Q: What is the target, and how does the starting design sit on it?

A: The target is a bacterial cupin, and the design is a 92-residue minibinder. All structures and outcomes here are computed, and none has been measured.

Q: So these are the two chains.

Target: MKATIKYFDKAQEYYFQEGCFITEVSNSSDDEGLSIVQARVEPGRTTAWHFLTESVERYVILEGCGEVELGKQEISRVKAGDVVIIPAGMLQRITNNGKQDLKFLAICSPRFKTESYREG

Starting design: NKEAKKLLEEFVKKIFKEIGELLKKGVKNQLPIVLEIVKRLKKEKNYKRFKRLVKEDREGREYFVRLIKERAKGDKRAQNLALMVLNKIRQE

Modelled complex:
């Protein structure tokens, strides 16, 4: 692995079917151990239930507040600075009940692969 | 350079053509569409050079994103799928 810089570029943001906007920061074969995206959930939106078959996913909350549901259990409230750690196979969704964007880094280990994504 | 820009223009055209064809066939979900398009692009003669330009060349990638937005002409679904294709290629 060589030292490298992965530049954040909001122009490449896309809407992902689970209900959020994704800006990928790092996810390539150069680093199989981990991937990083920024997810942005608009006010009033809830992401679809989903799970990853092969990765632990971490939400590092950057901005706003969210209500997270793991394994269809009770709602847990999170705010900037908080970290949600989600084992592989666990159903997850997050709701933005606030008036501003909810932004978080989604960090997957091993790195996110499309084939790992399952709708719940 | 002019040759790199022409290659990027060729691939953006191909991507939007493939999006149109798959949506016309009734494929609904984003991920199957994106994966099929990437599979088809890998068969193109100049795919490796294209991939290098969008994965390793910041200016080439930024230009390609502009081409995607221009060719979408406000079609948010098509633009979004094209951005996802780019993202999937960058993951290689």
């Amino acid at each position: 692995m060589k030292a490298t810089i992965k530049y954040f570029d909001k122009a490449q943001e896309y809407y992902f079917q689970e209900g959020c906007f994704i800006t990928e920061v790092s996810n390539s074969s150069d680093d199989e151990g981990l991937s990083i995206v920024q997810a942005r959930v608009e006010p009033g939106r809830t992401t679809a239930w989903h799970f990853l078959t092969e990765s632990v996913e971490r939400y590092v909350i950057l901005e706003g507040c969210g209500e997270v549901e793991l394994g269809k259990q009770e709602i847990s409230r999170v705010k900037a600075g908080d970290v949600v750690i989600i084992p592989a196979g666990m159903l997850q969704r997050i709701t933005n009940n606030g008036k501003q964007d909810l932004k978080f880094l989604a960090i997957c280990s091993p790195r996110f692969k499309t084939e790992s994504y399952r709708e719940g | 350079n002019k040759e790199a820009k022409k290659l990027l223009e060729e691939f953006v055209k191909k991507i939007f053509k493939e999006i149109g064809e798959l949506l016309k066939k009734g494929v609904k979900n984003q991920l199957p569409i994106v994966l099929e398009i990437v599979k088809r692009l890998k068969k193109e003669k100049n795919y490796k050079r294209f991939k290098r330009l969008v994965k390793e060349d910041r200016e080439g990638r930024e230009y390609f994103v502009r081409l995607i937005k221009e060719r979408a002409k406000g079609d948010k679904r098509a633009q979004n799928l094209a951005l996802m294709v780019l993202n999937k290629i960058r993951q290689e």

Where do they meet?

A: On the binder's second helix, Gln30 hydrogen-bonds to the backbone of target Tyr15 and Gln17, while Leu31 rests against target Phe16 and Thr114. The fourth helix faces the target loop from Tyr7 to Gln12. The fifth crosses the target strands bearing Tyr14 and Glu24, then reaches Ser29.

Q: What happens with binder Glu62 to Gln and Lys88 to Glu?

A: The variant comes out far behind in the prediction, with no reliable placement on the target. Glu62, in the fourth helix, sat near the like charge of target Asp9, and Lys88, in the fifth, grazed target Thr114. A new glutamate might repel nearby target Glu115, but the swaps aren't tested separately.

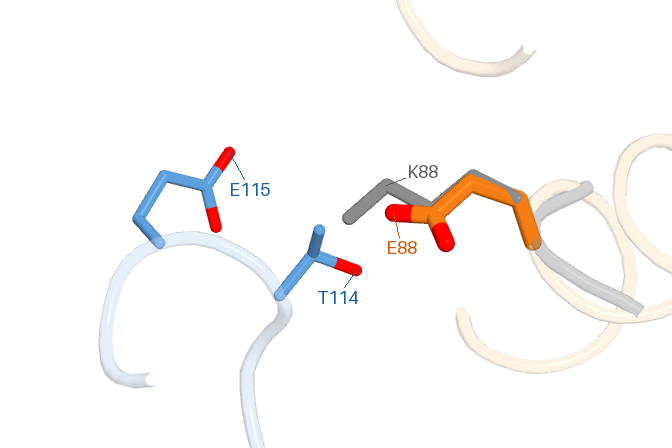
Lys88 to Glu near target Thr114 and Glu115, overlaid on the earlier pose, with the old side chain gray, the new one orange and target residues blue. In every panel, a dashed line is a polar contact in that particular model; the discussion ignores those that don't recur across predictions.

Q: And binder Lys55 to Met with Leu83 to Gln?

A: Together they are predicted to destabilize the complex greatly. Position 55, in the third helix, loses its faint touch on target Ser28 and Ser29. In the fifth, Gln83 lies closer against target Tyr14 and Gln12 than leucine did. Elsewhere, binder Lys69 and Asn87 lose hydrogen bonds to target Ala11 and Glu24, which may contribute.

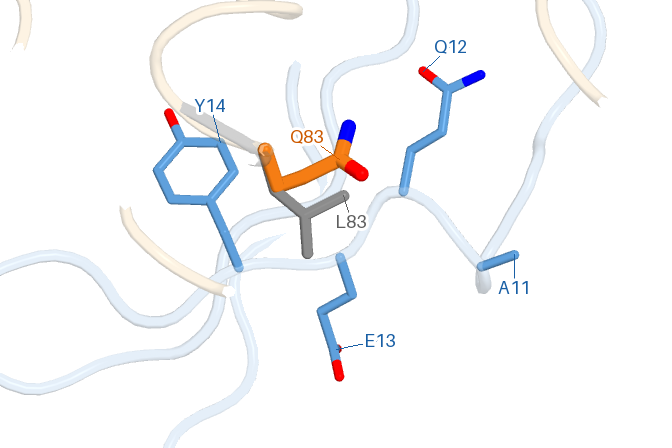
Leu83 to Gln beside target Ala11, Gln12, Glu13 and Tyr14.

Q: What about binder Asn80 to Ser with Leu83 to Gln?

A: This pair comes out ahead in the prediction and becomes the working design. Ser80, in the fifth helix, keeps asparagine's hydrogen bond to the target Tyr15 backbone, though with less surface contact. Gln83 again settles against target Gln12 and Tyr14, and binder Leu31 gains a backbone bond to target Gln17. Gln83 is evidently compatible with a gain, but neither swap can claim the credit.

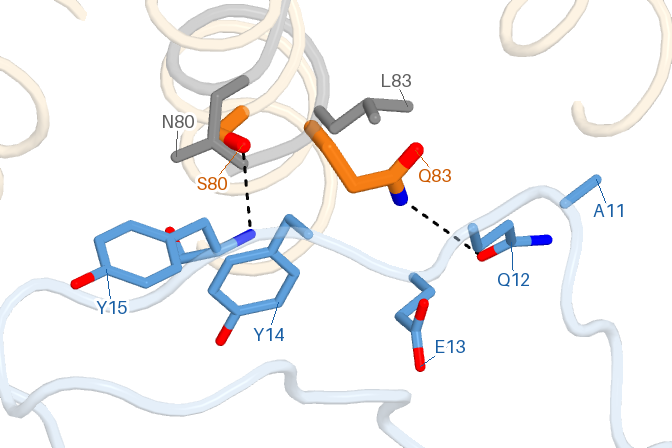
Leu83 to Gln and Asn80 to Ser along target Ala11 through Tyr15.

Q: How does binder Glu92 to Gln fare?

A: It comes out level in the prediction and isn't kept. This terminal residue bonds to target Ser29 through its own backbone either way, so its side-chain charge probably matters little.

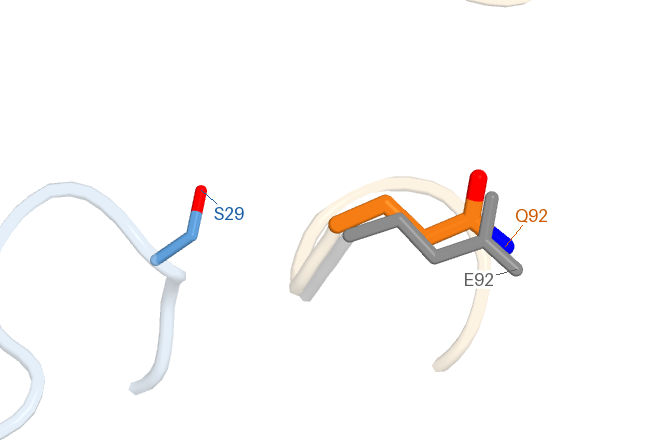
Glu92 to Gln next to target Ser29.

Q: Suppose binder Gln30 goes to Phe and Lys69 to Asp?

A: The prediction puts that behind the working design. Phenylalanine's ring cannot make glutamine's hydrogen bonds, and it only brushes target Tyr15 and Phe16. In the fourth helix, Asp69 loses lysine's bond to the target Ala11 backbone. Either loss could be responsible.

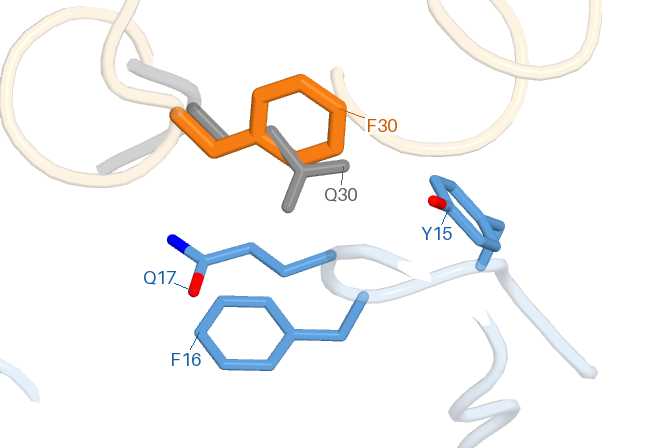
Gln30 to Phe beside target Tyr15, Phe16 and Gln17.

Q: And binder Gln30 to Ile with Val65 to Ala?

A: A large destabilization is predicted. Ile30 leans on target Phe16 but makes no hydrogen bonds, and its neighbor Leu31 loses contact with target Phe16, Gln17 and Tyr117. In the fourth helix, the smaller Ala65 gives up most of valine's contact with target Ala11 and Gln12. Both patches loosen, so the blame can't be divided.

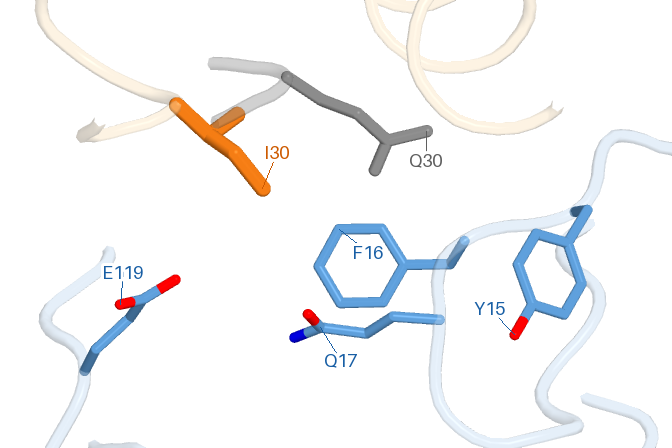
Gln30 to Ile with target Tyr15, Phe16, Gln17 and Glu119.

Q: What of binder Gln30 to Ser with Arg58 to Thr?

A: This variant falls far behind in the prediction, and its position on the target is uncertain. Serine may be too short for glutamine's backbone bonds, and threonine too short to lie against target Tyr7 as Arg58 did from the fourth helix. Without a dependable pose, both are guesses.

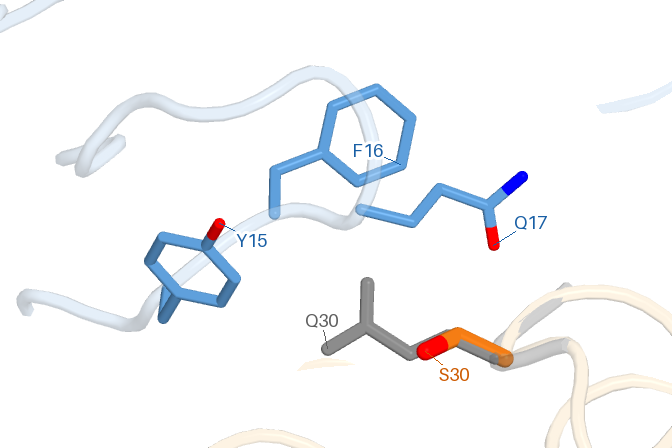
Gln30 to Ser near target Tyr15, Phe16 and Gln17, overlaid on the earlier pose.

Q: How about binder Leu31 to Ile and Ser80 to Asp?

A: These are predicted to stabilize the complex, and both join the working design. Ile31 keeps leucine's contacts with target Phe16, Thr114 and Tyr117. Asp80 retains the bond to the target Tyr15 backbone and adds contact with Tyr14 and Tyr15, while binder Leu35 now reaches target Glu115. A carboxylate accepts hydrogen bonds well, which may suit this strand, though the swaps' shares are unknown.

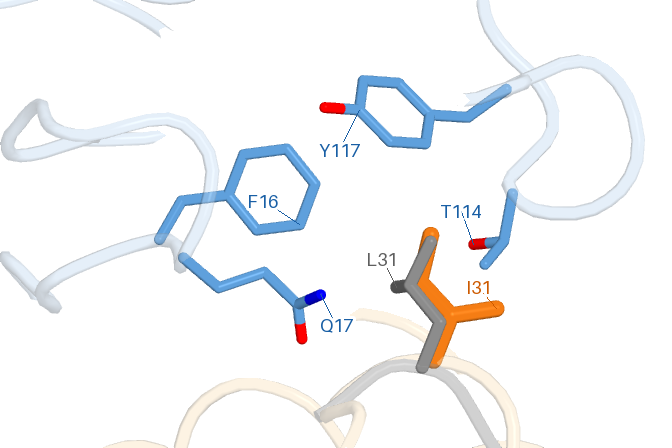
Leu31 to Ile among target Phe16, Gln17, Thr114 and Tyr117.

Q: What does binder Gln30 to Ile do alone?

A: It lands far behind in the prediction. Isoleucine touches target Gln17 but loses the hydrogen bonds, and farther away binder Lys69 and Gln83 lose theirs to target Ala11 and Gln12. This suggests that Gln30 helps align the whole binder.

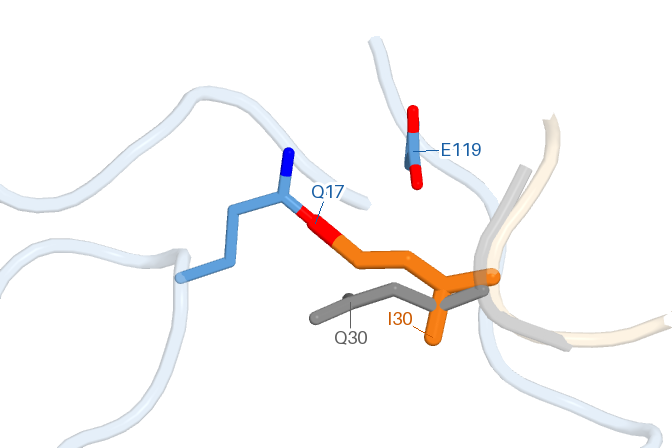
Gln30 to Ile near target Gln17 and Glu119, with the old binder overlaid on the new pose.

Q: And binder Gln91 to Tyr, at the end of the fifth helix?

A: The complex is predicted to be much less stable. Tyrosine keeps the backbone bond with target Ser29 and adds contacts with Ser28 and Arg111, but loses glutamine's hydrogen bond to Glu24. Binder Asn87 bonds to Glu24 instead, so the contacts don't fully explain so large a drop.

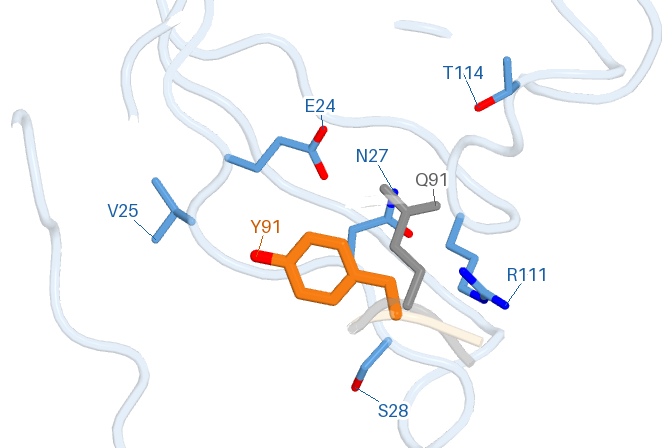
Gln91 to Tyr among target Glu24, Val25, Asn27, Ser28, Arg111 and Thr114.

Q: What about binder Gln30 to Asn?

A: That comes out far behind in the prediction. Asparagine carries the same amide on a chain one carbon shorter, yet holds no lasting contact with the target. Reaching the target backbone at Tyr15 and Gln17 seems to require glutamine's length as well as its chemistry.

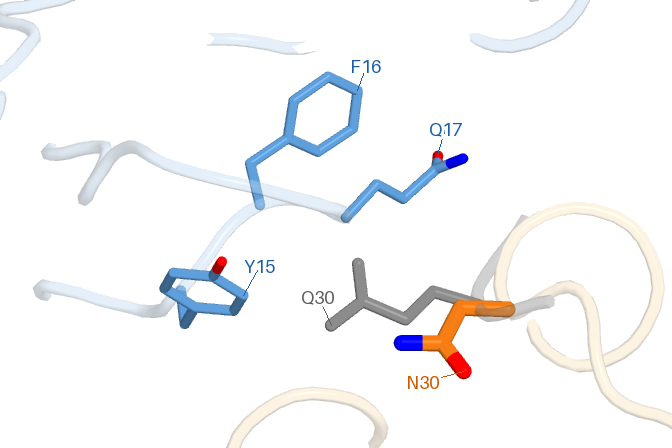
Gln30 to Asn beside target Tyr15, Phe16 and Gln17.

Q: What follows from binder Arg90 to Ser, in the fifth helix?

A: The swap is predicted to stabilize the complex and enters the working design. Arginine's hydrogen bond to target Gln12 goes, and serine only skims target Asn27 and Ser28. However, binder Arg61 now bonds to Gln12, and binder Lys88 settles against target Thr114. Removing a long side chain may let these others fit better.

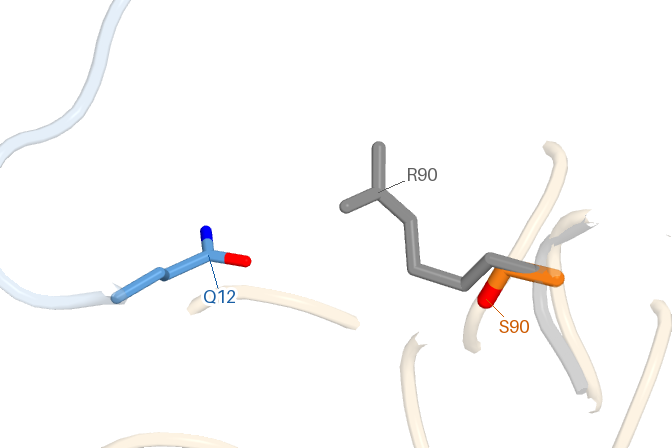
Arg90 to Ser with target Gln12.

Q: And binder Lys88 to Leu?

A: The prediction places it far behind, without a trustworthy binding pose. In the working design, Lys88 lies against target Thr114 and forms a salt bridge with Glu115. Leucine has no charge to offer, so losing that pairing is a plausible cause.

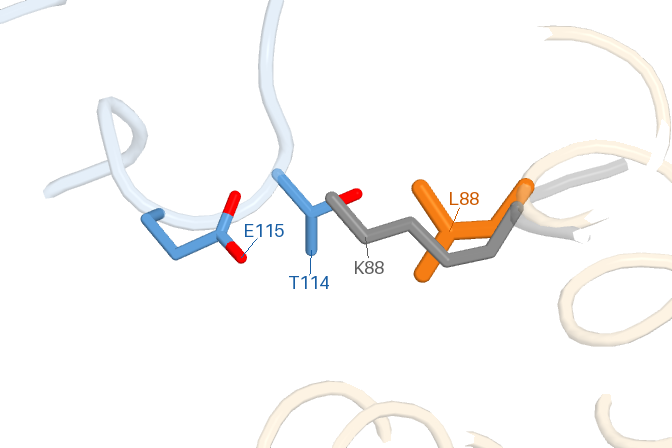
Lys88 to Leu near target Thr114 and Glu115, overlaid on the earlier pose.

Q: How does binder Gln83 to Ser do?

A: It comes out behind in the prediction. Serine still touches target Tyr14 but loses both the contact and the hydrogen bond with target Gln12, probably for lack of reach.

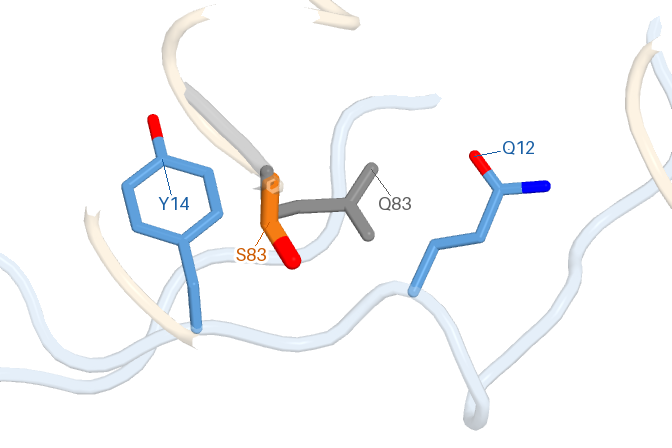
Gln83 to Ser beside target Gln12 and Tyr14.

Q: And binder Gln83 to Phe?

A: This is predicted to destabilize the complex. The ring covers target Gln12 and Tyr14 but can't make the hydrogen bond to Gln12, and binder Leu35 slips away from target Glu115. Bulk alone apparently doesn't replace the amide.

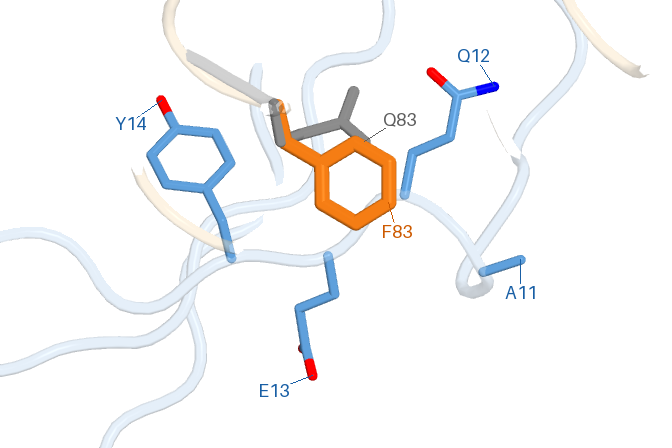
Gln83 to Phe beside target Ala11, Gln12, Glu13 and Tyr14.

Q: What about binder Ile31 to Leu with Gln83 to Lys?

A: The pair ends up behind in the prediction. Leu31 keeps most of isoleucine's contacts. Lys83 trades the bond to target Gln12 for bonds to the backbone of Ala11 and Glu13, while binder Lys69 loses its own bond to Ala11. The lysines may compete, but the swap at 31 could also contribute.

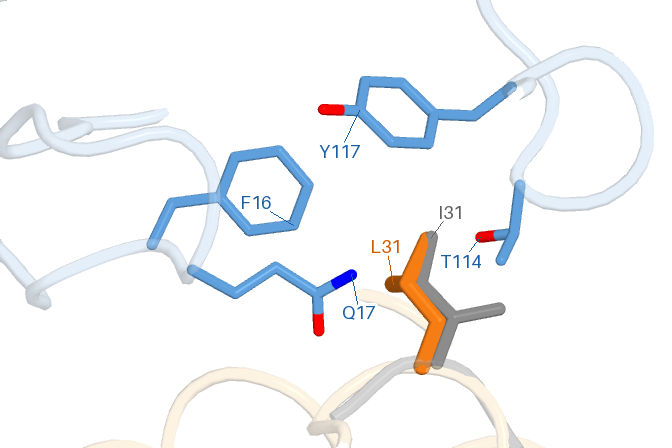
Ile31 to Leu among target Phe16, Gln17, Thr114 and Tyr117.

Q: Which design is best overall?

A: It is the working design carrying Leu31 to Ile, Asn80 to Asp, Leu83 to Gln and Arg90 to Ser. It comes out far ahead of the start in the prediction, with a confidently modelled interface.

Final design: NKEAKKLLEEFVKKIFKEIGELLKKGVKNQIPIVLEIVKRLKKEKNYKRFKRLVKEDREGREYFVRLIKERAKGDKRAQDLAQMVLNKISQE

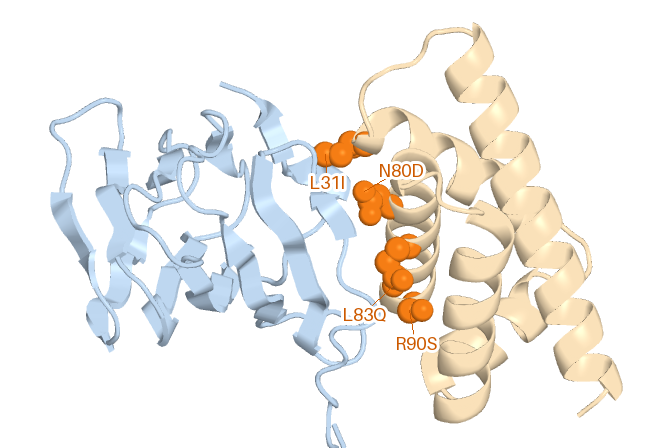
The whole final complex, with the target pale blue, the binder pale orange and side chains that differ from the start as orange spheres.

Q: What does this target want from a binder?

A: The predictions favor well-placed polar side chains around a hydrophobic patch. Binder Gln30 has the strongest support, with an amide long enough to bond to the target backbone at Tyr15 and Gln17. Beside it, Ile31 and Met84 cover target Phe16, and Asp80 bonds to the Tyr15 backbone, although their individual contributions aren't isolated.

The predictions also favor binder Gln83 bonding to target Gln12 while lying against Tyr14, Gln91 bonding to target Glu24, and a positive Lys88 opposite target Glu115. At binder position 90, a small serine does better than arginine.

They argue against shortening Gln30 or Gln83, removing the charge at 88, or replacing the glutamine at 30, 83 or 91 with a hydrophobic or aromatic side chain, even one that touches more of the target.